# Designing a minibinder against RhaR

A phenylalanine lies among leucines, methionines and a valine on the helical surface of our target, the HTH-type transcriptional activator RhaR from Bacteroidota. Beside this oily patch stands a group of basic side chains. The binder is a helical minibinder of 70 residues.

Target sequence: MSTGQLEIAENSPDKYLLEKMMKIVQLRYSDPLFNVSVFIEELGISRSLLHKKLQSLVGQSAGRFIRNYRLNKAKEIISIHPGMNISEVAYSVGFNDPKYFTRCFTKRYGVAPSVYSLNLHES

Starting binder: MSLRERVREKIRQLRRLIREAKRKPKTRALAEKIERSLDFAEKHISEGELKSFEKALDDGITILFTALFA

That phenylalanine is target F65, and by coincidence the binder's own F65 rests against it. Binder helix 3 also lays F69 on the patch and brings K55 and D59 to the basic pair, target K107 and R108. From helix 1, binder Q13 hydrogen-bonds to the target's backbone.

Every structure and outcome here is a computed view of the interface, not a laboratory measurement. Each candidate mutates the incumbent, the best binder so far, and is compared with it.

## Candidate 1

How would you characterise the outcome of L to V at position 17 with K to R at position 55?

Result: Impaired binding is predicted, and the incumbent stays.

Binder L17, in helix 1, only grazes target L57, while binder K55 lies against target K107 and R108, with hydrogen bonds involving the backbone. Valine suits helices less than leucine, and arginine keeps the charge but adds bulk. Either could matter, but the candidate has no reliable pose to inspect.

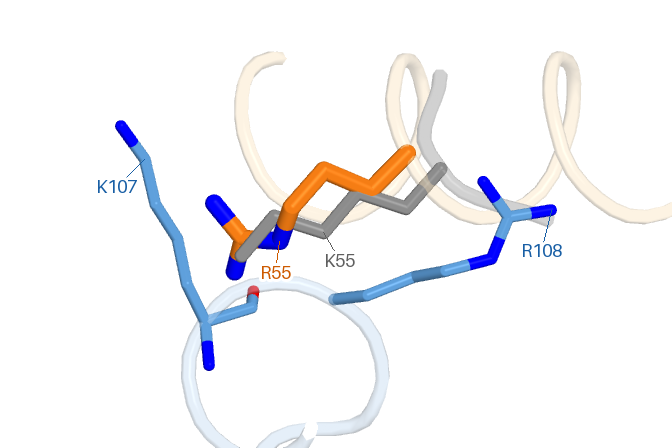
K to R at position 55 beside target K107 and R108, with the old side chain gray, the new one orange and target residues blue. In every panel, a dashed line is a polar contact in that particular model; the description keeps to bonds found in a majority of the models.

## Candidate 2

Does L to P at position 17, with E to K at position 20, hurt binding?

Result: Yes, it hurts predicted binding badly.

Both helix 1 residues make only glancing contact, with target L57 and I8 respectively, and the candidate cannot be placed with confidence. Proline lacks the backbone hydrogen a helix needs, so distortion is plausible, though the charge reversal may contribute.

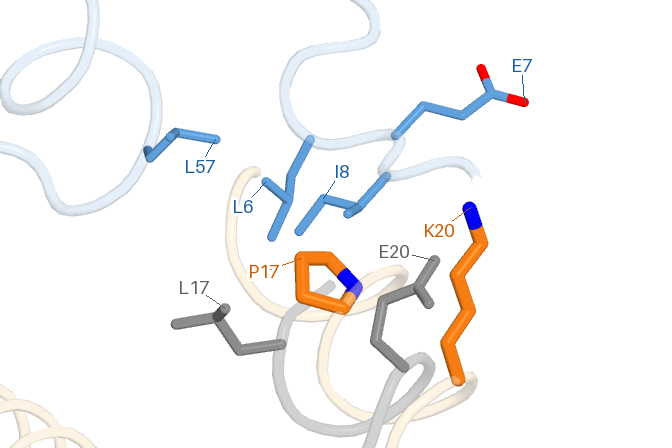
E to K at position 20 and L to P at position 17, laid onto the earlier pose near target L6, E7, I8 and L57.

## Candidate 3

Would the binder bind better or worse after K to E at position 51?

Result: Worse, apparently, in the prediction.

Binder K51, in helix 3, has no lasting contact with the target, yet reversing its charge leaves the pose uncertain. The contacts do not explain this.

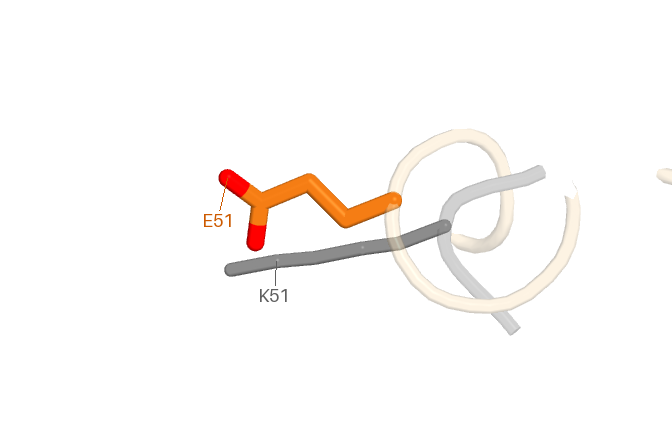
K to E at position 51, with no target residue near enough to draw.

## Candidate 4

Does D to T at position 58, with F to Y at position 69, reduce affinity?

Result: Yes, predicted affinity seems to fall sharply.

Binder D58 brushes target Q60, N68 and R108, while binder F69 nestles against target I8, L18, E19 and M22. No dependable pose emerges afterwards. Tyrosine's hydroxyl may be costly to bury in that largely oily spot, but we cannot separate this from the lost negative charge.

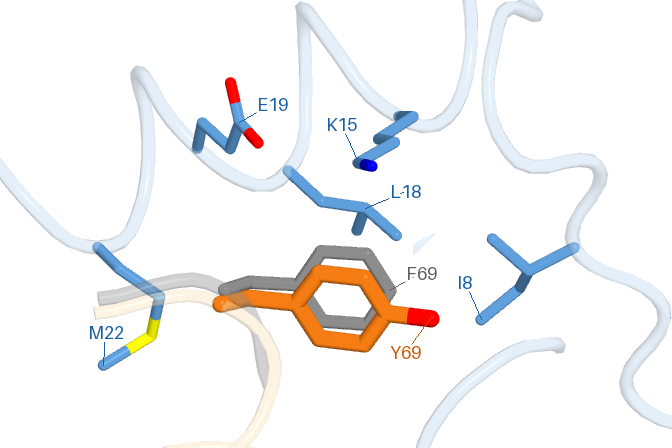
F to Y at position 69 among target I8, K15, L18, E19 and M22.

## Candidate 5

If R to E at position 19 were the only difference from the incumbent, would binding remain the same?

Result: No, it is expected to decrease.

Binder R19, in helix 1, has no steady partner on the target. With glutamate there, the binder's placement becomes doubtful, for reasons the contacts do not reveal.

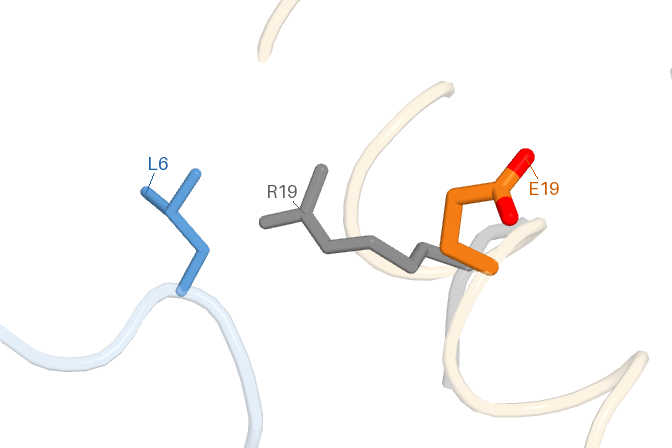
R to E at position 19 near target L6.

## Candidate 6

Should a candidate with R to Q at position 16 and L to I at position 17 bind worse than the incumbent?

Result: Yes, far worse, as modelled.

Binder R16 leans on target Q5, and binder L17 skims target L57. The candidate finds no convincing pose. Losing the charge or putting a branched side chain close to the helix backbone could each be responsible.

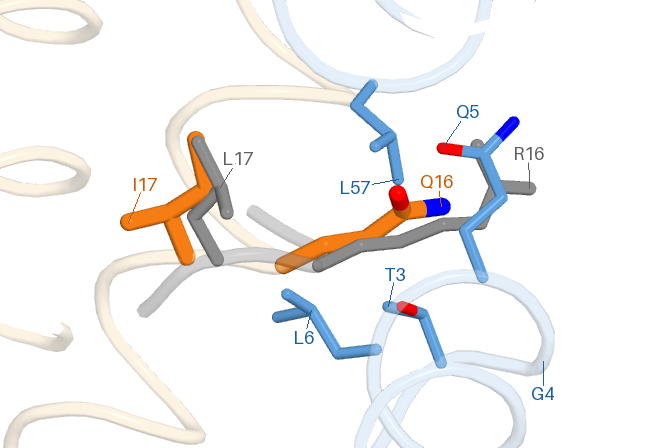
R to Q at position 16 and L to I at position 17 near target Q5, L6 and L57.

## Candidate 7

What is the binding outcome of R to A at position 16 with I to S at position 61?

Result: Greatly improved binding is predicted. Both mutations enter the new incumbent.

Where binder R16 rests on target Q5, A16 meets target L6, a suitable partner for a methyl group. In helix 3, serine keeps isoleucine's contact with target V58, and elsewhere binder K10 gains contact with target G59. Smaller side chains may let the helices settle closer, though neither mutation can claim the credit alone.

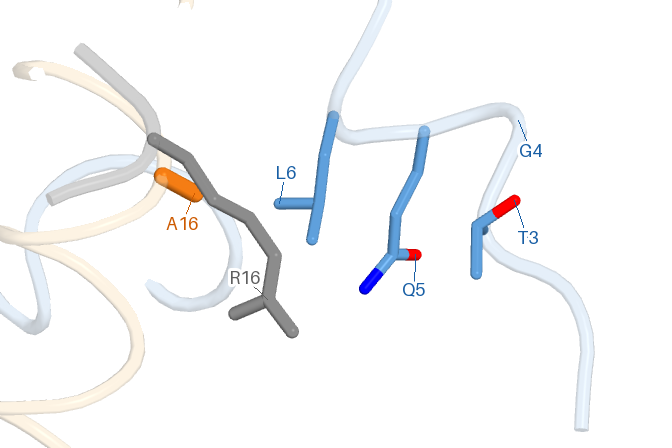
R to A at position 16 beside target T3, G4, Q5 and L6.

## Candidate 8

Does A to R at position 16, with K to D at position 55, hurt binding?

Result: Yes, it hurts computed binding, and neither is kept.

The restored arginine still touches target L6. Binder D55 keeps the backbone hydrogen bond to target R108 and rests against it, but loses lysine's contacts with target K107. The cost could come from either position.

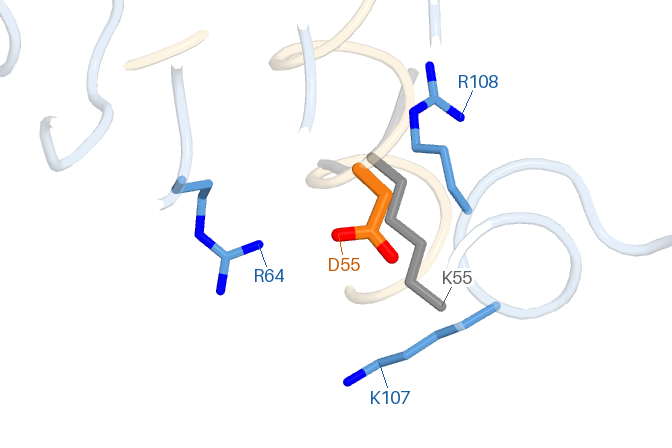
K to D at position 55 near target R64, K107 and R108.

## Candidate 9

Would binding be better or worse after D to K at position 58 and F to A at position 69?

Result: Much worse, the prediction suggests.

In this incumbent, binder D58 makes backbone hydrogen bonds with target Q60 and R108. Lysine brings positive charge near target arginines, while alanine removes the ring covering target L18 and M22. Both are plausible reasons why no clear pose survives.

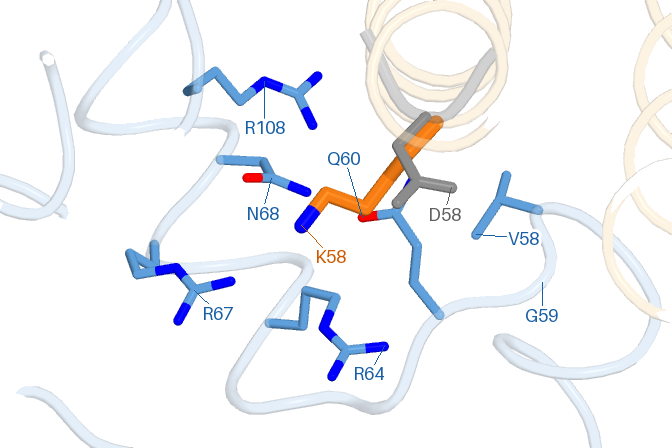
D to K at position 58, laid onto the earlier pose near target Q60, R64, R67, N68 and R108.

## Candidate 10

Does Q to E at position 13, with F to R at position 69, lower affinity?

Result: Yes, modelled affinity seems to drop steeply.

Binder Q13 hydrogen-bonds to the backbone of target Q55, S56 and G59. Glutamate cannot donate such bonds, and arginine puts a charge where binder F69 meets mostly nonpolar surface. These are inferences, since the candidate's placement is unresolved.

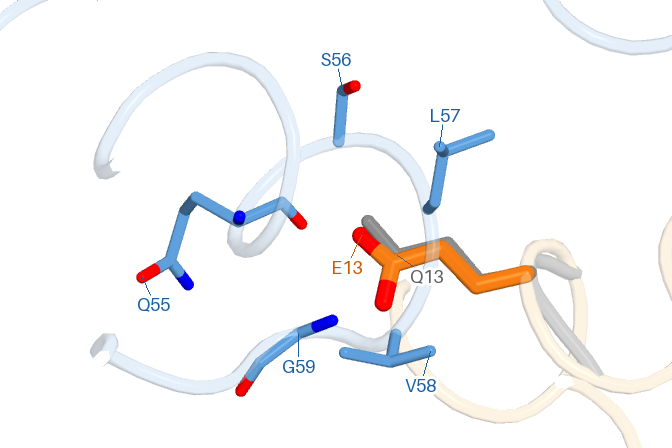
Q to E at position 13, laid onto the earlier pose beside target Q55, S56 and G59.

## Candidate 11

If K to L at position 55 and L to I at position 68 were the only differences, would binding hold steady?

Result: No, it is predicted to decrease greatly.

Leucine cannot reproduce the side-chain hydrogen bond from binder K55 to the backbone of target K107. Binder L68 has no stable target contact, though isoleucine might disturb helix 3. With no trustworthy pose, the cause stays open.

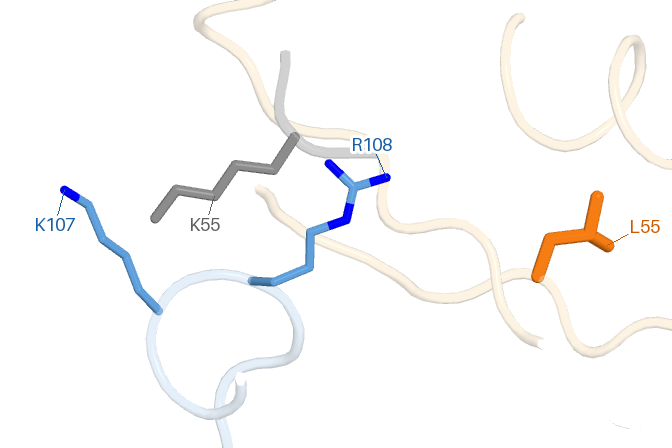
K to L at position 55, laid onto the earlier pose beside target K107 and R108.

## Candidate 12

Should F to Y at position 65, with F to N at position 69, give weaker binding than the incumbent's?

Result: Yes, far weaker binding is expected.

Binder F65 sits among target L18, M22, L54, L57, V58 and F65, with binder F69 a helical turn away. Both mutations bring polar groups to this greasy surface, which probably explains why the candidate has no settled pose.

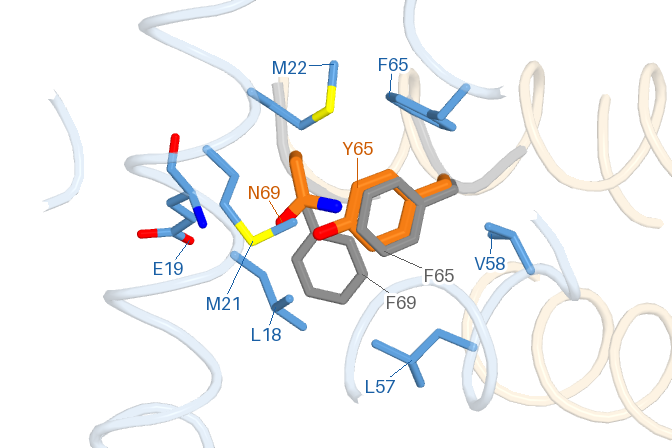
F to Y at position 65 and F to N at position 69, laid onto the earlier pose near target L18, M22, V58 and F65.

## Candidate 13

How would you describe the outcome of E to R at position 9 with K to D at position 55?

Result: Improved binding is predicted, and both are carried forward.

Binder position 9, in helix 1, has no steady contact before or after. Binder D55 retains the backbone hydrogen bond to target R108 but loses target K107, and binder A16 leaves target L6, so the contacts do not explain the gain. Aspartate may suit its basic surroundings, yet it also appears in the losing candidate 8, so its companion mutation seems to matter.

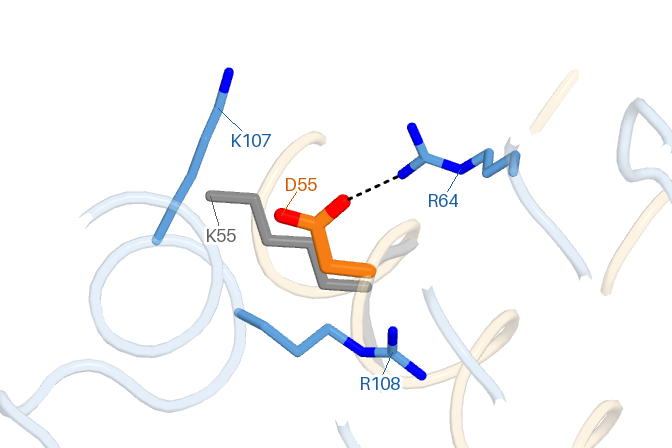
K to D at position 55 beside target R64, K107 and R108.

## Candidate 14

Does D to N at position 55, with F to W at position 65, hurt binding?

Result: Yes, predicted binding suffers severely.

Asparagine removes the charge from binder D55, beside target R108. Tryptophan enlarges the ring held among target L18, M22, L57, V58 and F65. It may be too big, though the uncertain pose cannot confirm a clash.

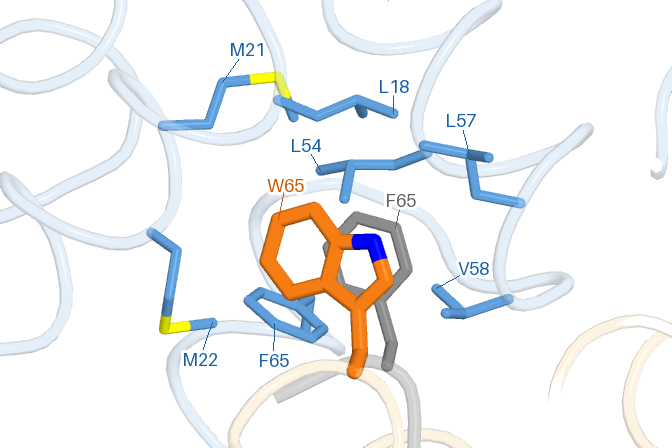
F to W at position 65 among target L18, M22, L54, L57, V58 and F65.

## Candidate 15

Would the binder do better or worse with R to T at position 19 and F to W at position 65?

Result: Far worse, going by the computation.

Binder R19 only grazes target G4 and Q5, whereas binder F65 is well surrounded, and again no firm pose appears. Two large losses sharing tryptophan point toward a size limit, although neither tests it alone.

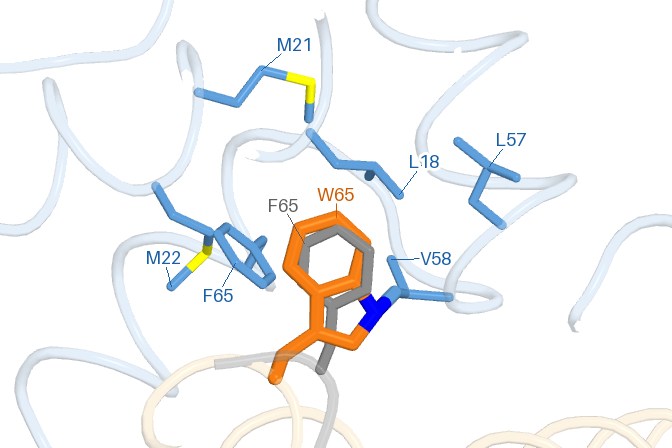
F to W at position 65 against target L18, M21, M22, L57, V58 and F65.

## Candidate 16

Does T to A at position 66 reduce affinity?

Result: No, predicted affinity seems to increase, and this becomes the incumbent.

Both side chains reach from helix 3 to target M22 and Y69. This mutation stands alone, so it earns the credit. Alanine favors helices and has no hydroxyl to bury, which may make the same contacts cheaper.

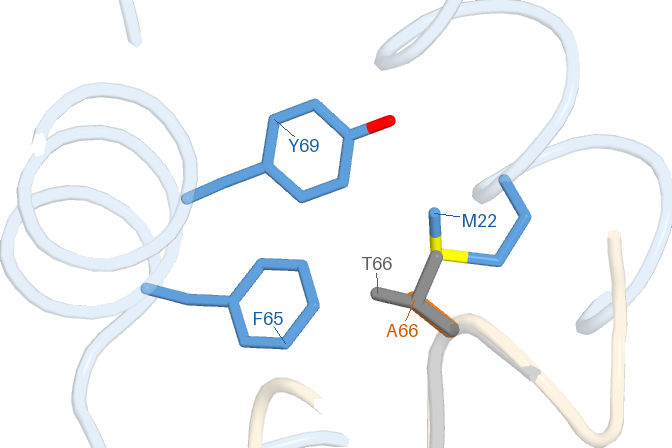
T to A at position 66 beside target M22, F65 and Y69.

## Candidate 17

If K to E at position 51 and D to E at position 59 were the only differences, would binding remain the same?

Result: No, it is predicted to increase, and both are kept.

In the incumbent, binder D59 touches target R108 and hydrogen-bonds to target Y109. One carbon longer, E59 keeps both contacts, lies against that tyrosine and forms salt bridges with target K75 and R108. Binder F65 also gains target M21. Binder E51 has no steady contact and loses alone in candidate 3, so the longer reach at 59 is the likelier cause, though untested by itself.

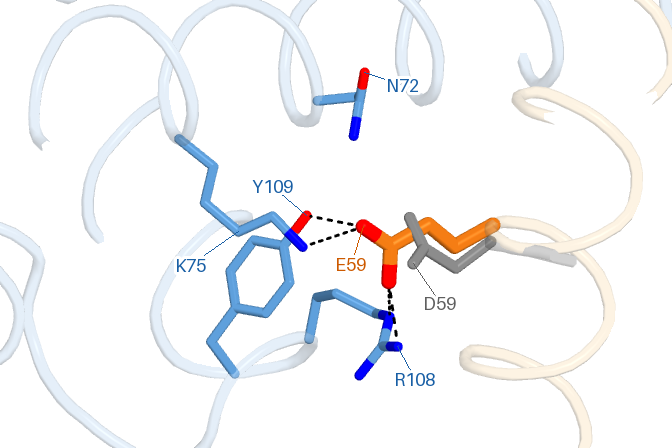
D to E at position 59 near target N72, K75, R108 and Y109.

## What the target wants

Candidate 17 is the best overall, with far better predicted binding than the start and a confidently modelled interface. Its changed residues are R9, A16, E51, D55, E59, S61 and A66.

Final binder: MSLRERVRRKIRQLRALIREAKRKPKTRALAEKIERSLDFAEKHISEGELESFEDALDEGSTILFAALFA

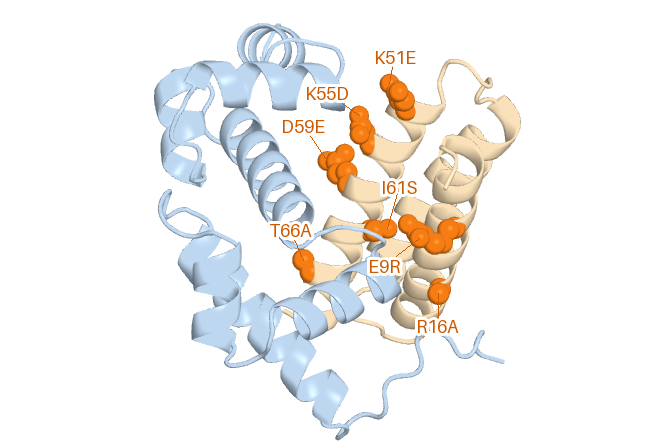
The whole final complex, with the target pale blue, the binder pale orange and side chains that differ from the start as orange spheres.

The predictions favor phenylalanines at binder positions 65 and 69, covering the patch around target L18 and M22. Every candidate making either one larger, smaller or more polar fares far worse, although always with a second mutation. Small side chains suit position 66 and, as a pair, positions 16 and 61.

At the basic edge, the favored design is acidic: binder D55, D58 and E59 form salt bridges with target K107, R64, and both K75 and R108, respectively. Hydrogen-bond donors at binder K10 and Q13 meet the target's backbone, and binder T62 hydrogen-bonds to target Q60.

On the evidence of paired mutations, the predictions discourage losing the acid at binder position 58, the amide at 13 or the leucine at 17. They also advise care with charge reversals at binder positions 19 and 51, which can weaken modelled binding even without a steady target contact.